# Nanobody substitutions at the interface with a glucose-specific EIIA domain

The target is the PTS EIIA type-1 domain of the PTS system glucose-specific EIIA component from Bacillus anthracis.

Target sequence: DPVFAGRMMGDGVAIDPTEGVVVSPVDGEIVQLFHTKHAIGIKAKNGTEILIHVGLETVKMEGEGFEAHVSEGQAVKAGDKLISFDLELIREKAKSTITPIVITN

Starting nanobody (VHH), numbered sequentially along the chain: QLQLQESGPGLVKPSETLSLTCTVSGGSISTSFYAWGWIRQPPGKGLEWIGHIYYSGTTKYNPSLENRVTISVDTSKNQFSLKLSSVTAADTAVYYCARVAGPFPNFHEVDYRGQGTLVTVSS

Predicted structure:
């Protein structure tokens, strides 16, 4: 059963990161920074809403190993650093480092 | 602080429809980045995912239940709901509503869950 069957959240891709940083894929605004900082929602200028979710089942890490570099409401440009994270800690405490990037609207 | 509260009848007759509502407070249901889901735990058994809905209206249901399940959102009341039709005694369980903070239907991706409500299916 593939971890990233994309129809549950809309169209998207998944990556397996080699570095512990998420950057914005678009110019837009941060509309949701999850309180555990494992995921972030961005609204692009064209209205597309994008969820970047670091790892799988990482919500149960309760924020350990994640650091946000932006706030909700903040304007961002493509390439801006959003979240840094501890890859090895994710491997230890969560299901997977696979990181879905999905369109949610 | 975000809170979720289940409400609905605690007793349902066989063949009828189980109907529950989850009221969300301390946060808005009108965000496309969370999913809003239902989980149940039959007596003496583990948790079973029922399904979830995004604000967009996109739903995903447990395949074993999908022909009987409807989940919907009422943004004017900041609520989402579960309807499970044609119930039997096997549907007796504690039902929880949940906010899912992950990309897939998985109760391990829940960040907030209600306290649960027992629904008994009995004549």
């Amino acid at each position: 059963d593939p971890v990233f069957a994309g129809r549950m959240m809309g169209d998207g891709v998944a990556i397996d990161p080699t570095e512990g940083v998420v950057v914005s894929p678009v110019d837009g605004e941060i509309v949701q920074l999850f309180h555990t900082k494992h995921a972030i929602g961005i609204k692009a200028k064209n209205g597309t809403e994008i969820l970047i979710h670091v790892g799988l089942e990482t919500v149960k890490m309760e924020g350990e190993g994640f650091e946000a570099h932006v706030s909700e409401g903040q304007a961002v440009k493509a390439g801006d650093k959003l979240i840094s994270f501890d890859l090895e800690l994710i491997r230890e405490k969560a299901k997977s480092t696979i990181t879905p990037i999905v369109i949610t609207n | 602080q975000l809170q979720l509260q289940e409400s609905g009848p605690g007793l349902v007759k066989p063949s009828e429809t189980l109907s529950l509502t989850c009221t969300v407070s301390g946060g808005s249901i009108s965000t496309s980045f969370y999913a809003w889901g239902w989980i149940r735990q039959p007596p003496g058994k583990g948790l079973e995912w029922i399904g979830h809905i995004y604000y967009s209206g996109t739903t995903k249901y447990n395949p074993s239940l999908e022909n009987r399940v409807t989940i919907s959102v009422d943004t004017s009341k900041n609520q989402f709901s579960l309807k499970l039709s044609s119930v039997t005694a096997a549907d007796t369980a504690v039902y929880y509503c949940a906010r899912v903070a992950g990309p897939f239907p998985n109760f391990h991706e829940v960040d907030y869950r209600g306290q649960g409500t027992l629904v008994t299916v009995s004549s």

All structures and binding changes are computational predictions, not measurements.

## The CDR2 and CDR3 loops

Round 1 combines T58→S in the binder's CDR2 with P103→V and H108→G in CDR3. The set is predicted to be affinity-neutral, leaving the design as poor as before. Neither version can be placed reliably on the target, and the starting design remains the parent sequence.

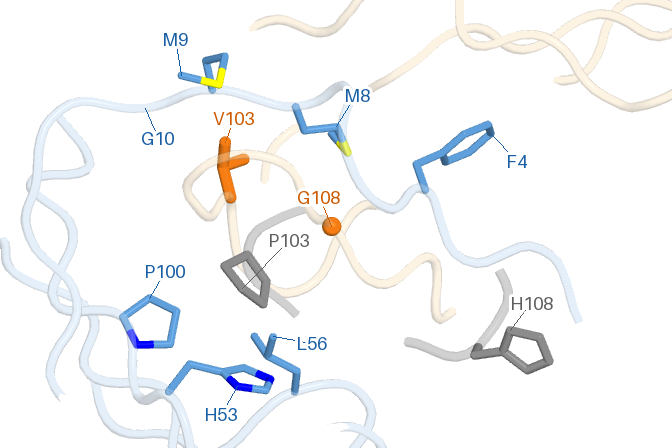
Binder P103→V and H108→G near target M9, H53, L56 and P100, with old side chains gray, new ones orange and target residues blue. Only one of the repeated predictions is pictured each time, with dashes for its possible hydrogen bonds; the text goes by what most predictions agree on, which may be fewer bonds.

Round 2 combines Y54→R in CDR2 with P103→V and V110→I in CDR3. The computed verdict is an equally poor binder. There is still no dependable binding mode to interpret, and these substitutions are dropped.

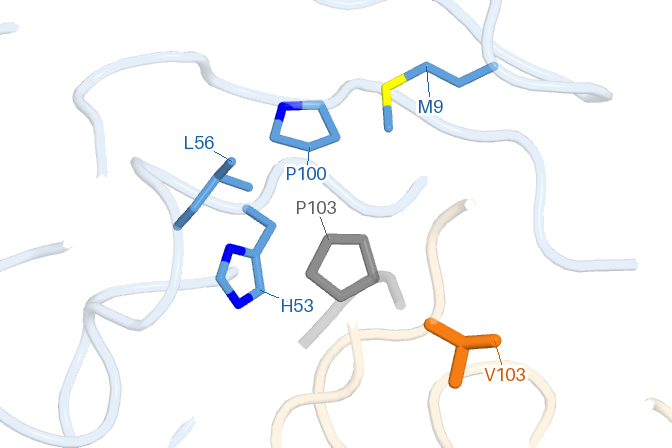
Binder P103→V near target M9, H53, L56 and P100.

Round 3 introduces V100→G, G102→S and P103→A, all in CDR3. The variant is expected to be far better able to bind. A defined complex emerges, in which binder A103 rests against target strand residue L51, binder S102 grazes target L51 and T104, and binder G100 makes no persistent contact. Removing a branched side chain and a rigid proline may let the loop settle against the strands, although no single substitution can be credited. This becomes the parent sequence.

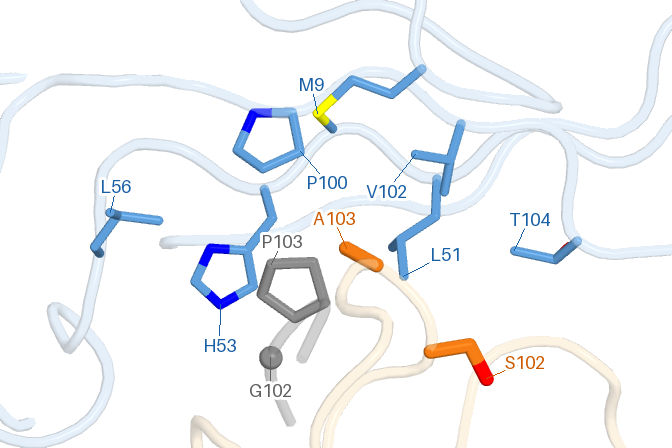
Binder P103→A and G102→S near target L51, H53, V102 and T104.

Round 4 tests T58→S alone in CDR2. The modelled interaction is essentially unaffected. Neither small hydroxyl side chain engages the target consistently, so the lost methyl group appears unimportant. The parent sequence keeps threonine.

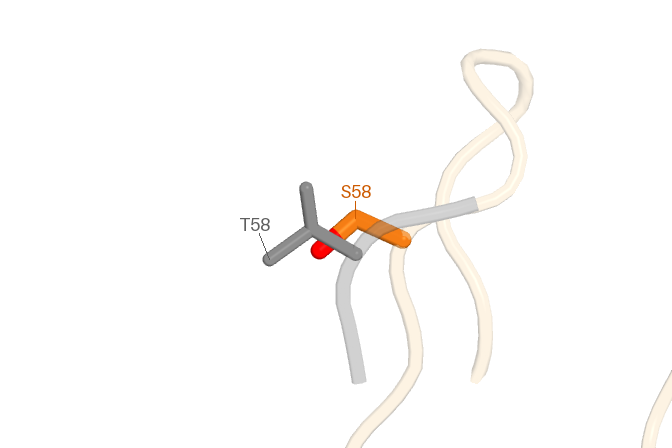
Binder T58→S, with no target residue close enough to draw.

## The CDR1 and CDR3 contact surfaces

Round 5 makes Y34→Q in CDR1, which renders the binder far less potent in the prediction. The tyrosine lies against target Q32 and F34, whereas the glutamine variant has no reliable placement. A flexible, polar amide is probably a poor partner for the target's phenyl ring. Tyrosine stays.

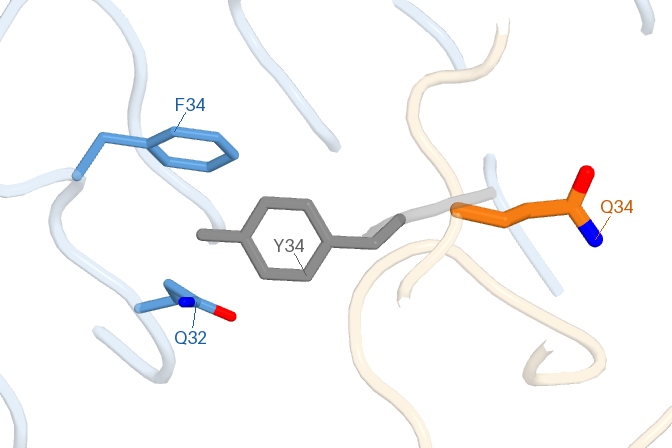
Binder Y34→Q beside target Q32 and F34.

Round 6 makes E109→Y in CDR3, a change that seems to hurt predicted binding severely. The glutamate hydrogen-bonds to target H53 and to the backbone of target E57 and V59, while packing against all three. A carboxylate suits the backbone amides exposed near the start of a helix, and a bulky phenol probably cannot take its place. The complex becomes uncertain, and the substitution is discarded.

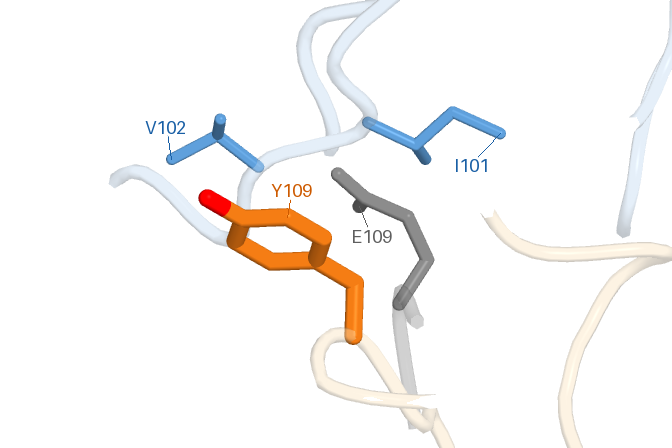
Binder E109→Y near target I101 and V102, with the old binder laid onto the new pose.

Round 7 makes S102→V in CDR3, which is computed to be probably affinity-reducing. Where serine only brushes target L51 and T104, valine packs against target T104. Binder F33, Y54 and S56 gain contacts with target T104, M8 and M9, respectively, but binder A103 leaves target L51. The branched side chain may push the loop off that hydrophobic site. Serine is retained.

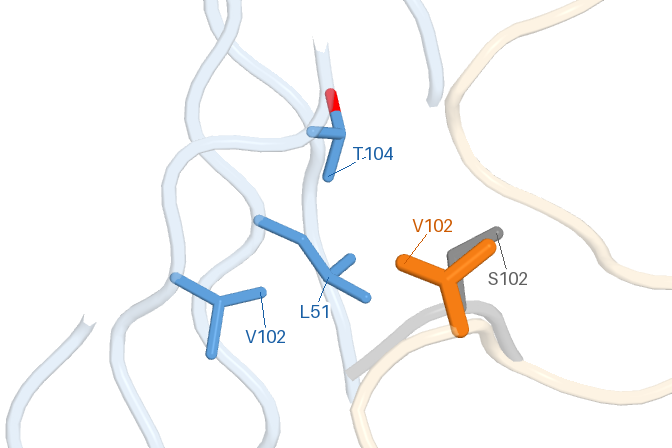
Binder S102→V near target L51, V102 and T104.

## The periphery and the CDR1 site

Round 8 makes Y54→K in CDR2. The predicted verdict is a slightly improved binder. Neither residue holds a steady contact with the target, although binder S32 now meets target N105. Any benefit is presumably indirect. The lysine enters the parent sequence.

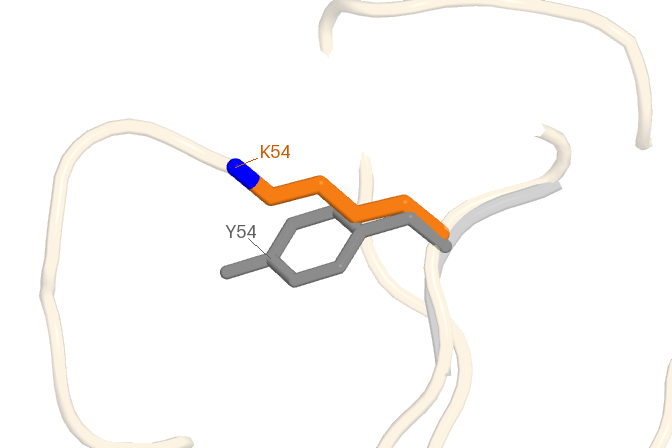
Binder Y54→K, with no target residue near enough to show.

Round 9 makes F33→M in CDR1. The variant is expected to be far less able to bind. The phenylalanine nestles among target strand residues V31, Q32, G41, E49 and L51, and with methionine no convincing complex is found. Hydrophobicity alone seems insufficient at this site, which may need a flat, rigid ring. Phenylalanine stays.

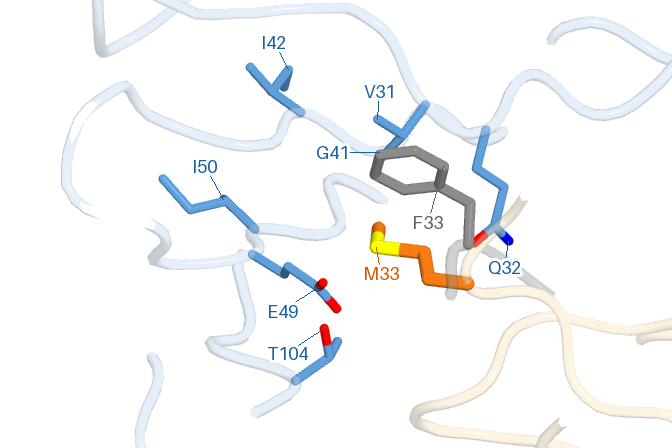
Binder F33→M near target V31, Q32, G41 and E49, with the old binder superimposed on the new pose.

Round 10 makes Y112→N in CDR3. The modelled interaction is about the same. The tyrosine's contact with target H35 disappears, as do the contact of binder S32 with target N105 and the hydrogen bonds from binder E109 to target H53 and the target T58 backbone. Meanwhile, binder F33 reaches target F34, and binder H108 packs against and hydrogen-bonds to target E57. These gains may offset the losses. The parent sequence is unchanged.

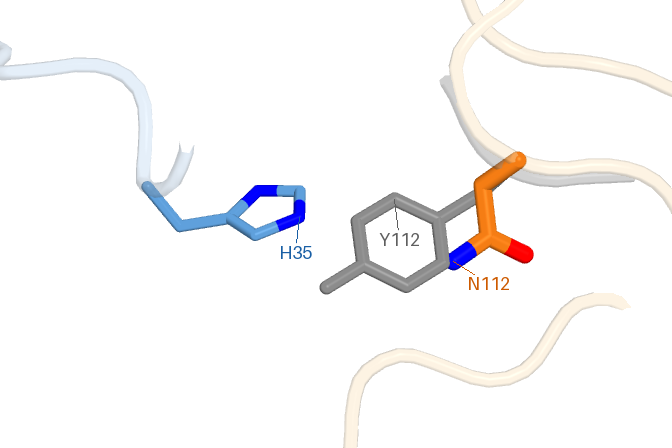
Binder Y112→N beside target H35.

Round 11 makes H108→Q in CDR3, which is predicted to render the binder more potent. Neither side chain touches the target consistently, so the contacts do not explain the gain. Glutamine is carried forward in the parent sequence.

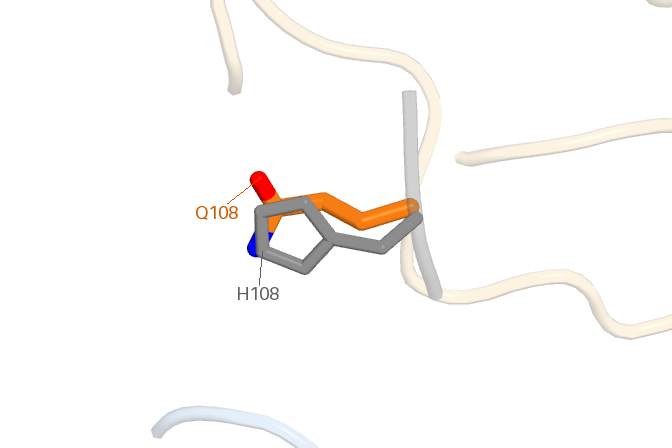
Binder H108→Q, with no target residue within drawing range.

## The target's short helix and F34 loop

Round 12 makes E109→V in CDR3, and the change seems to hurt computed binding greatly. In the current parent sequence, glutamate hydrogen-bonds to target H53 and the backbone of target E57, T58 and V59. Valine's short, nonpolar side chain can form none of these bonds, which probably explains why the variant lacks a well-defined pose. It is not kept.

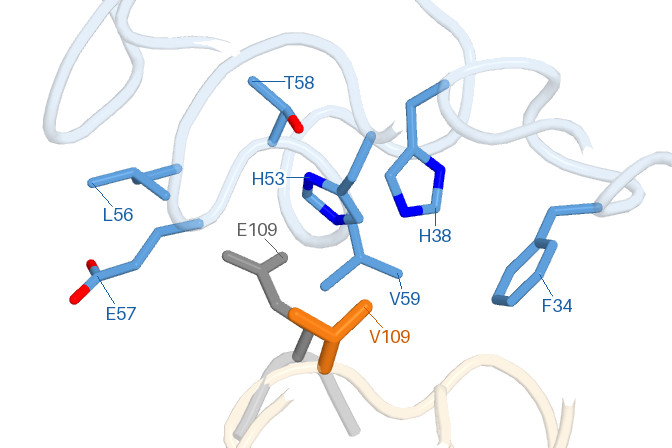
Binder E109→V near target H53, E57, T58 and V59.

Round 13 makes Y34→V in CDR1, predicted to be roughly affinity-neutral. Valine keeps the contact with target F34 but gives up target Q32, which now hydrogen-bonds to binder T31. Binder F33 adds contacts with target I42 and I50, while binder D111 leaves target H35. Together with the glutamine result, this suggests that nonpolar contact with target F34 matters more than aromaticity. The parent sequence retains tyrosine.

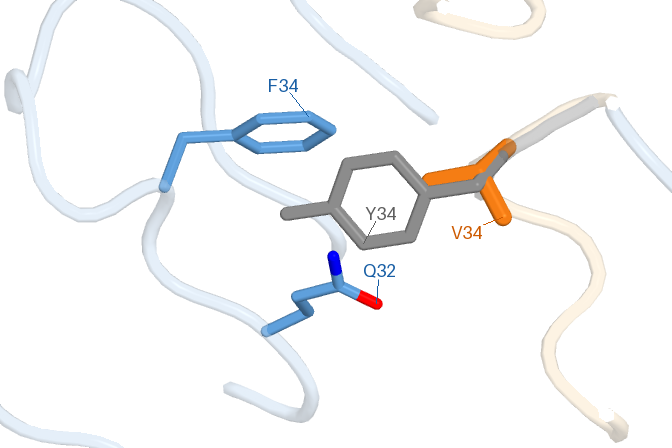
Binder Y34→V beside target Q32 and F34.

## CDR3 along the target's strands and helix

Round 14 makes A103→V in the binder. The computed verdict is impaired binding. Alanine touches only target L51, while valine also reaches target H53 and V102, and binder F33 gains target F34. However, binder F104 loses target P100, and binder D111 and Y112 both lose target H35. The added bulk may displace the rest of CDR3. Alanine stays.

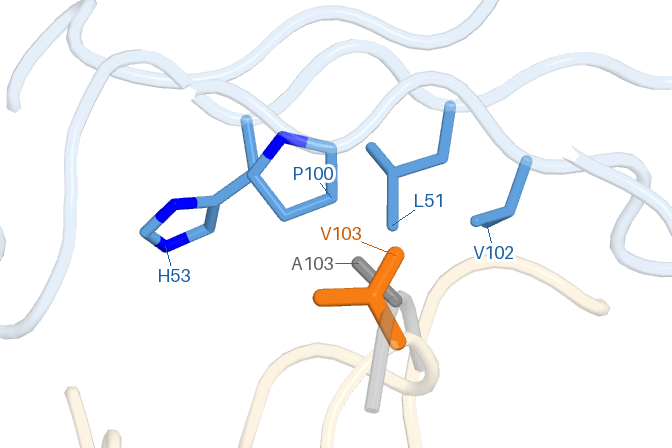
Binder A103→V near target L51, H53, P100 and V102.

Round 15 repeats E109→Y, now in a parent sequence containing K54 and Q108. The variant is again expected to be far less able to bind. The glutamate's hydrogen bonds to target H53 and the backbone of target E57 to V59 give way to an uncertain placement. Since both a large and a small replacement fare badly, loss of the carboxylate is the likely common cause. Glutamate is retained.

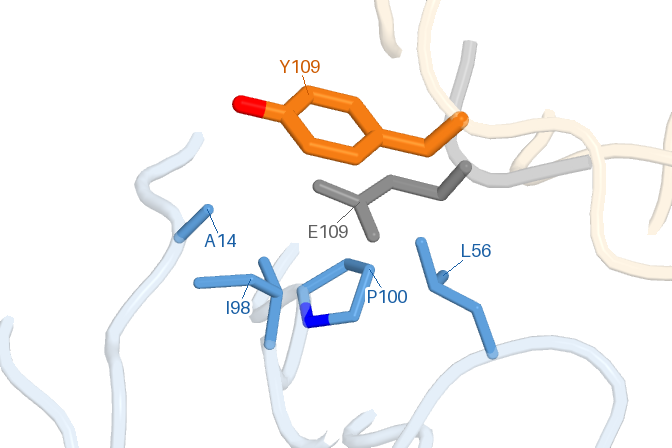
Binder E109→Y near target A14, L56, I98 and P100, with the old binder overlaid on the new pose.

Round 16 makes S102→W in the binder. The modelled interaction suffers heavily. Serine skims target L51, V102 and T104, whereas tryptophan presses against target M9 and T104. Binder F33 also gains target T104, binder K54 hydrogen-bonds to that residue's backbone, and binder K60 meets target M9. Yet binder A103 loses target L51, as in round 7, suggesting that bulk here unseats the loop despite the added contacts. The substitution is dropped.

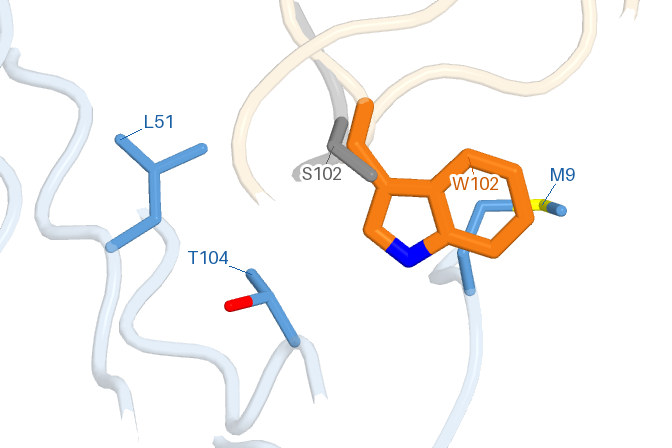
Binder S102→W near target M9, L51 and T104.

Round 17 makes S102→G, restoring the binder's starting residue. This is predicted to render it far less potent. Although serine's contacts are slight, the binder has no trustworthy pose with glycine. Serine may therefore help shape the loop, with glycine allowing too much freedom. The reversal supports a role for serine in the gain of round 3, and the parent sequence keeps it.

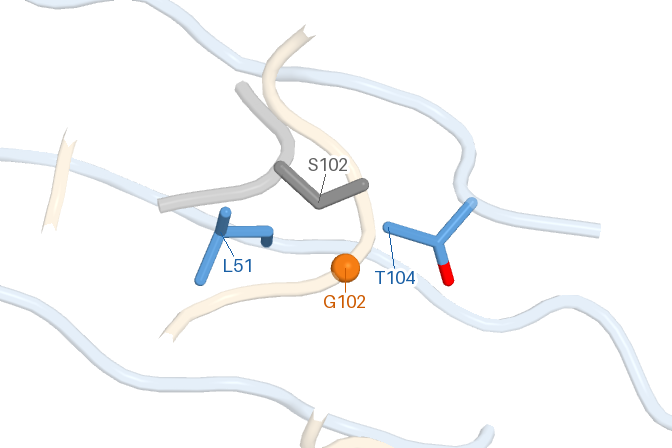
Binder S102→G near target L51 and T104.

Round 18 combines G100→V, A101→M and A103→V in CDR3. Together they seem to hurt predicted binding severely. Binder position 100 still makes no lasting contact. Binder M101 extends alanine's contact with target F34 to target L51 and H53, and binder V103 touches target M9 and V102 as well as L51. Binder F33 and F104 gain target T104 and M9, respectively.

However, binder Y34 loses target Q32, binder D111 loses target H35, and binder E109 loses its hydrogen bond to the target V59 backbone. Crowding is a plausible cause, though only A103→V has been tested alone. The set is not carried forward.

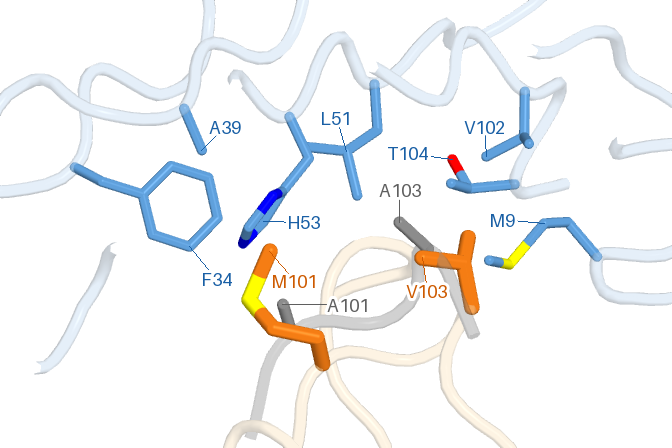
Binder A103→V and A101→M near target M9, F34, L51, H53 and V102.

## The whole interface

The best design comes from round 11 and carries Y54→K, V100→G, G102→S, P103→A and H108→Q. It is predicted to bind far better than the starting design, with moderate confidence in the modelled interface.

Final sequence: QLQLQESGPGLVKPSETLSLTCTVSGGSISTSFYAWGWIRQPPGKGLEWIGHIKYSGTTKYNPSLENRVTISVDTSKNQFSLKLSSVTAADTAVYYCARGASAFPNFQEVDYRGQGTLVTVSS

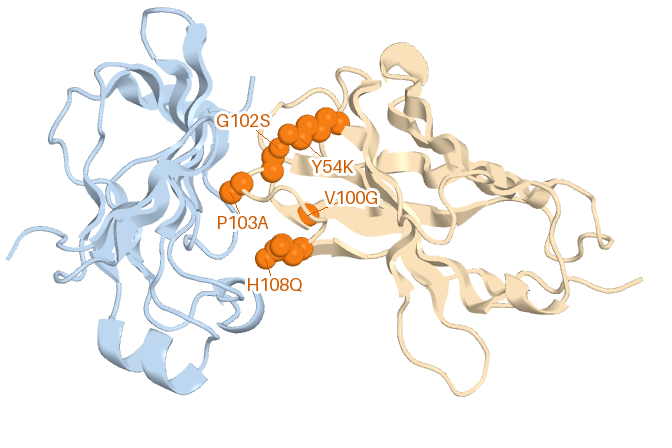
The whole final complex, with the target pale blue, the binder pale orange and side chains that differ from the start as orange spheres.

In CDR1, the predictions favor phenylalanine at binder position 33, against the target's strands, and a side chain with nonpolar surface, tyrosine or valine, at position 34 against target F34. Beside them, binder S32 hydrogen-bonds to target E49 and T104, though no alternative is tested.

In CDR3, they favor glutamate at binder position 109, facing the backbone of target E57 to V59, and the compact binder stretch G100, A101, S102 and A103, whose alanines meet target F34 and L51. Binder F104, also never varied, covers target H53, L56 and P100. Binder D111 and Y112 touch target H35, though asparagine is tolerated at 112. Outside the direct contacts, binder Q108 is preferred, as is K54 by a slight margin.

The predictions argue against replacing binder E109 with tyrosine or valine, and against methionine at 33, glutamine at 34, valine at 103, and glycine, tryptophan or probably valine at 102. Larger side chains at binder positions 101 to 103 add contacts, but they appear to do so at the expense of the loop's overall fit.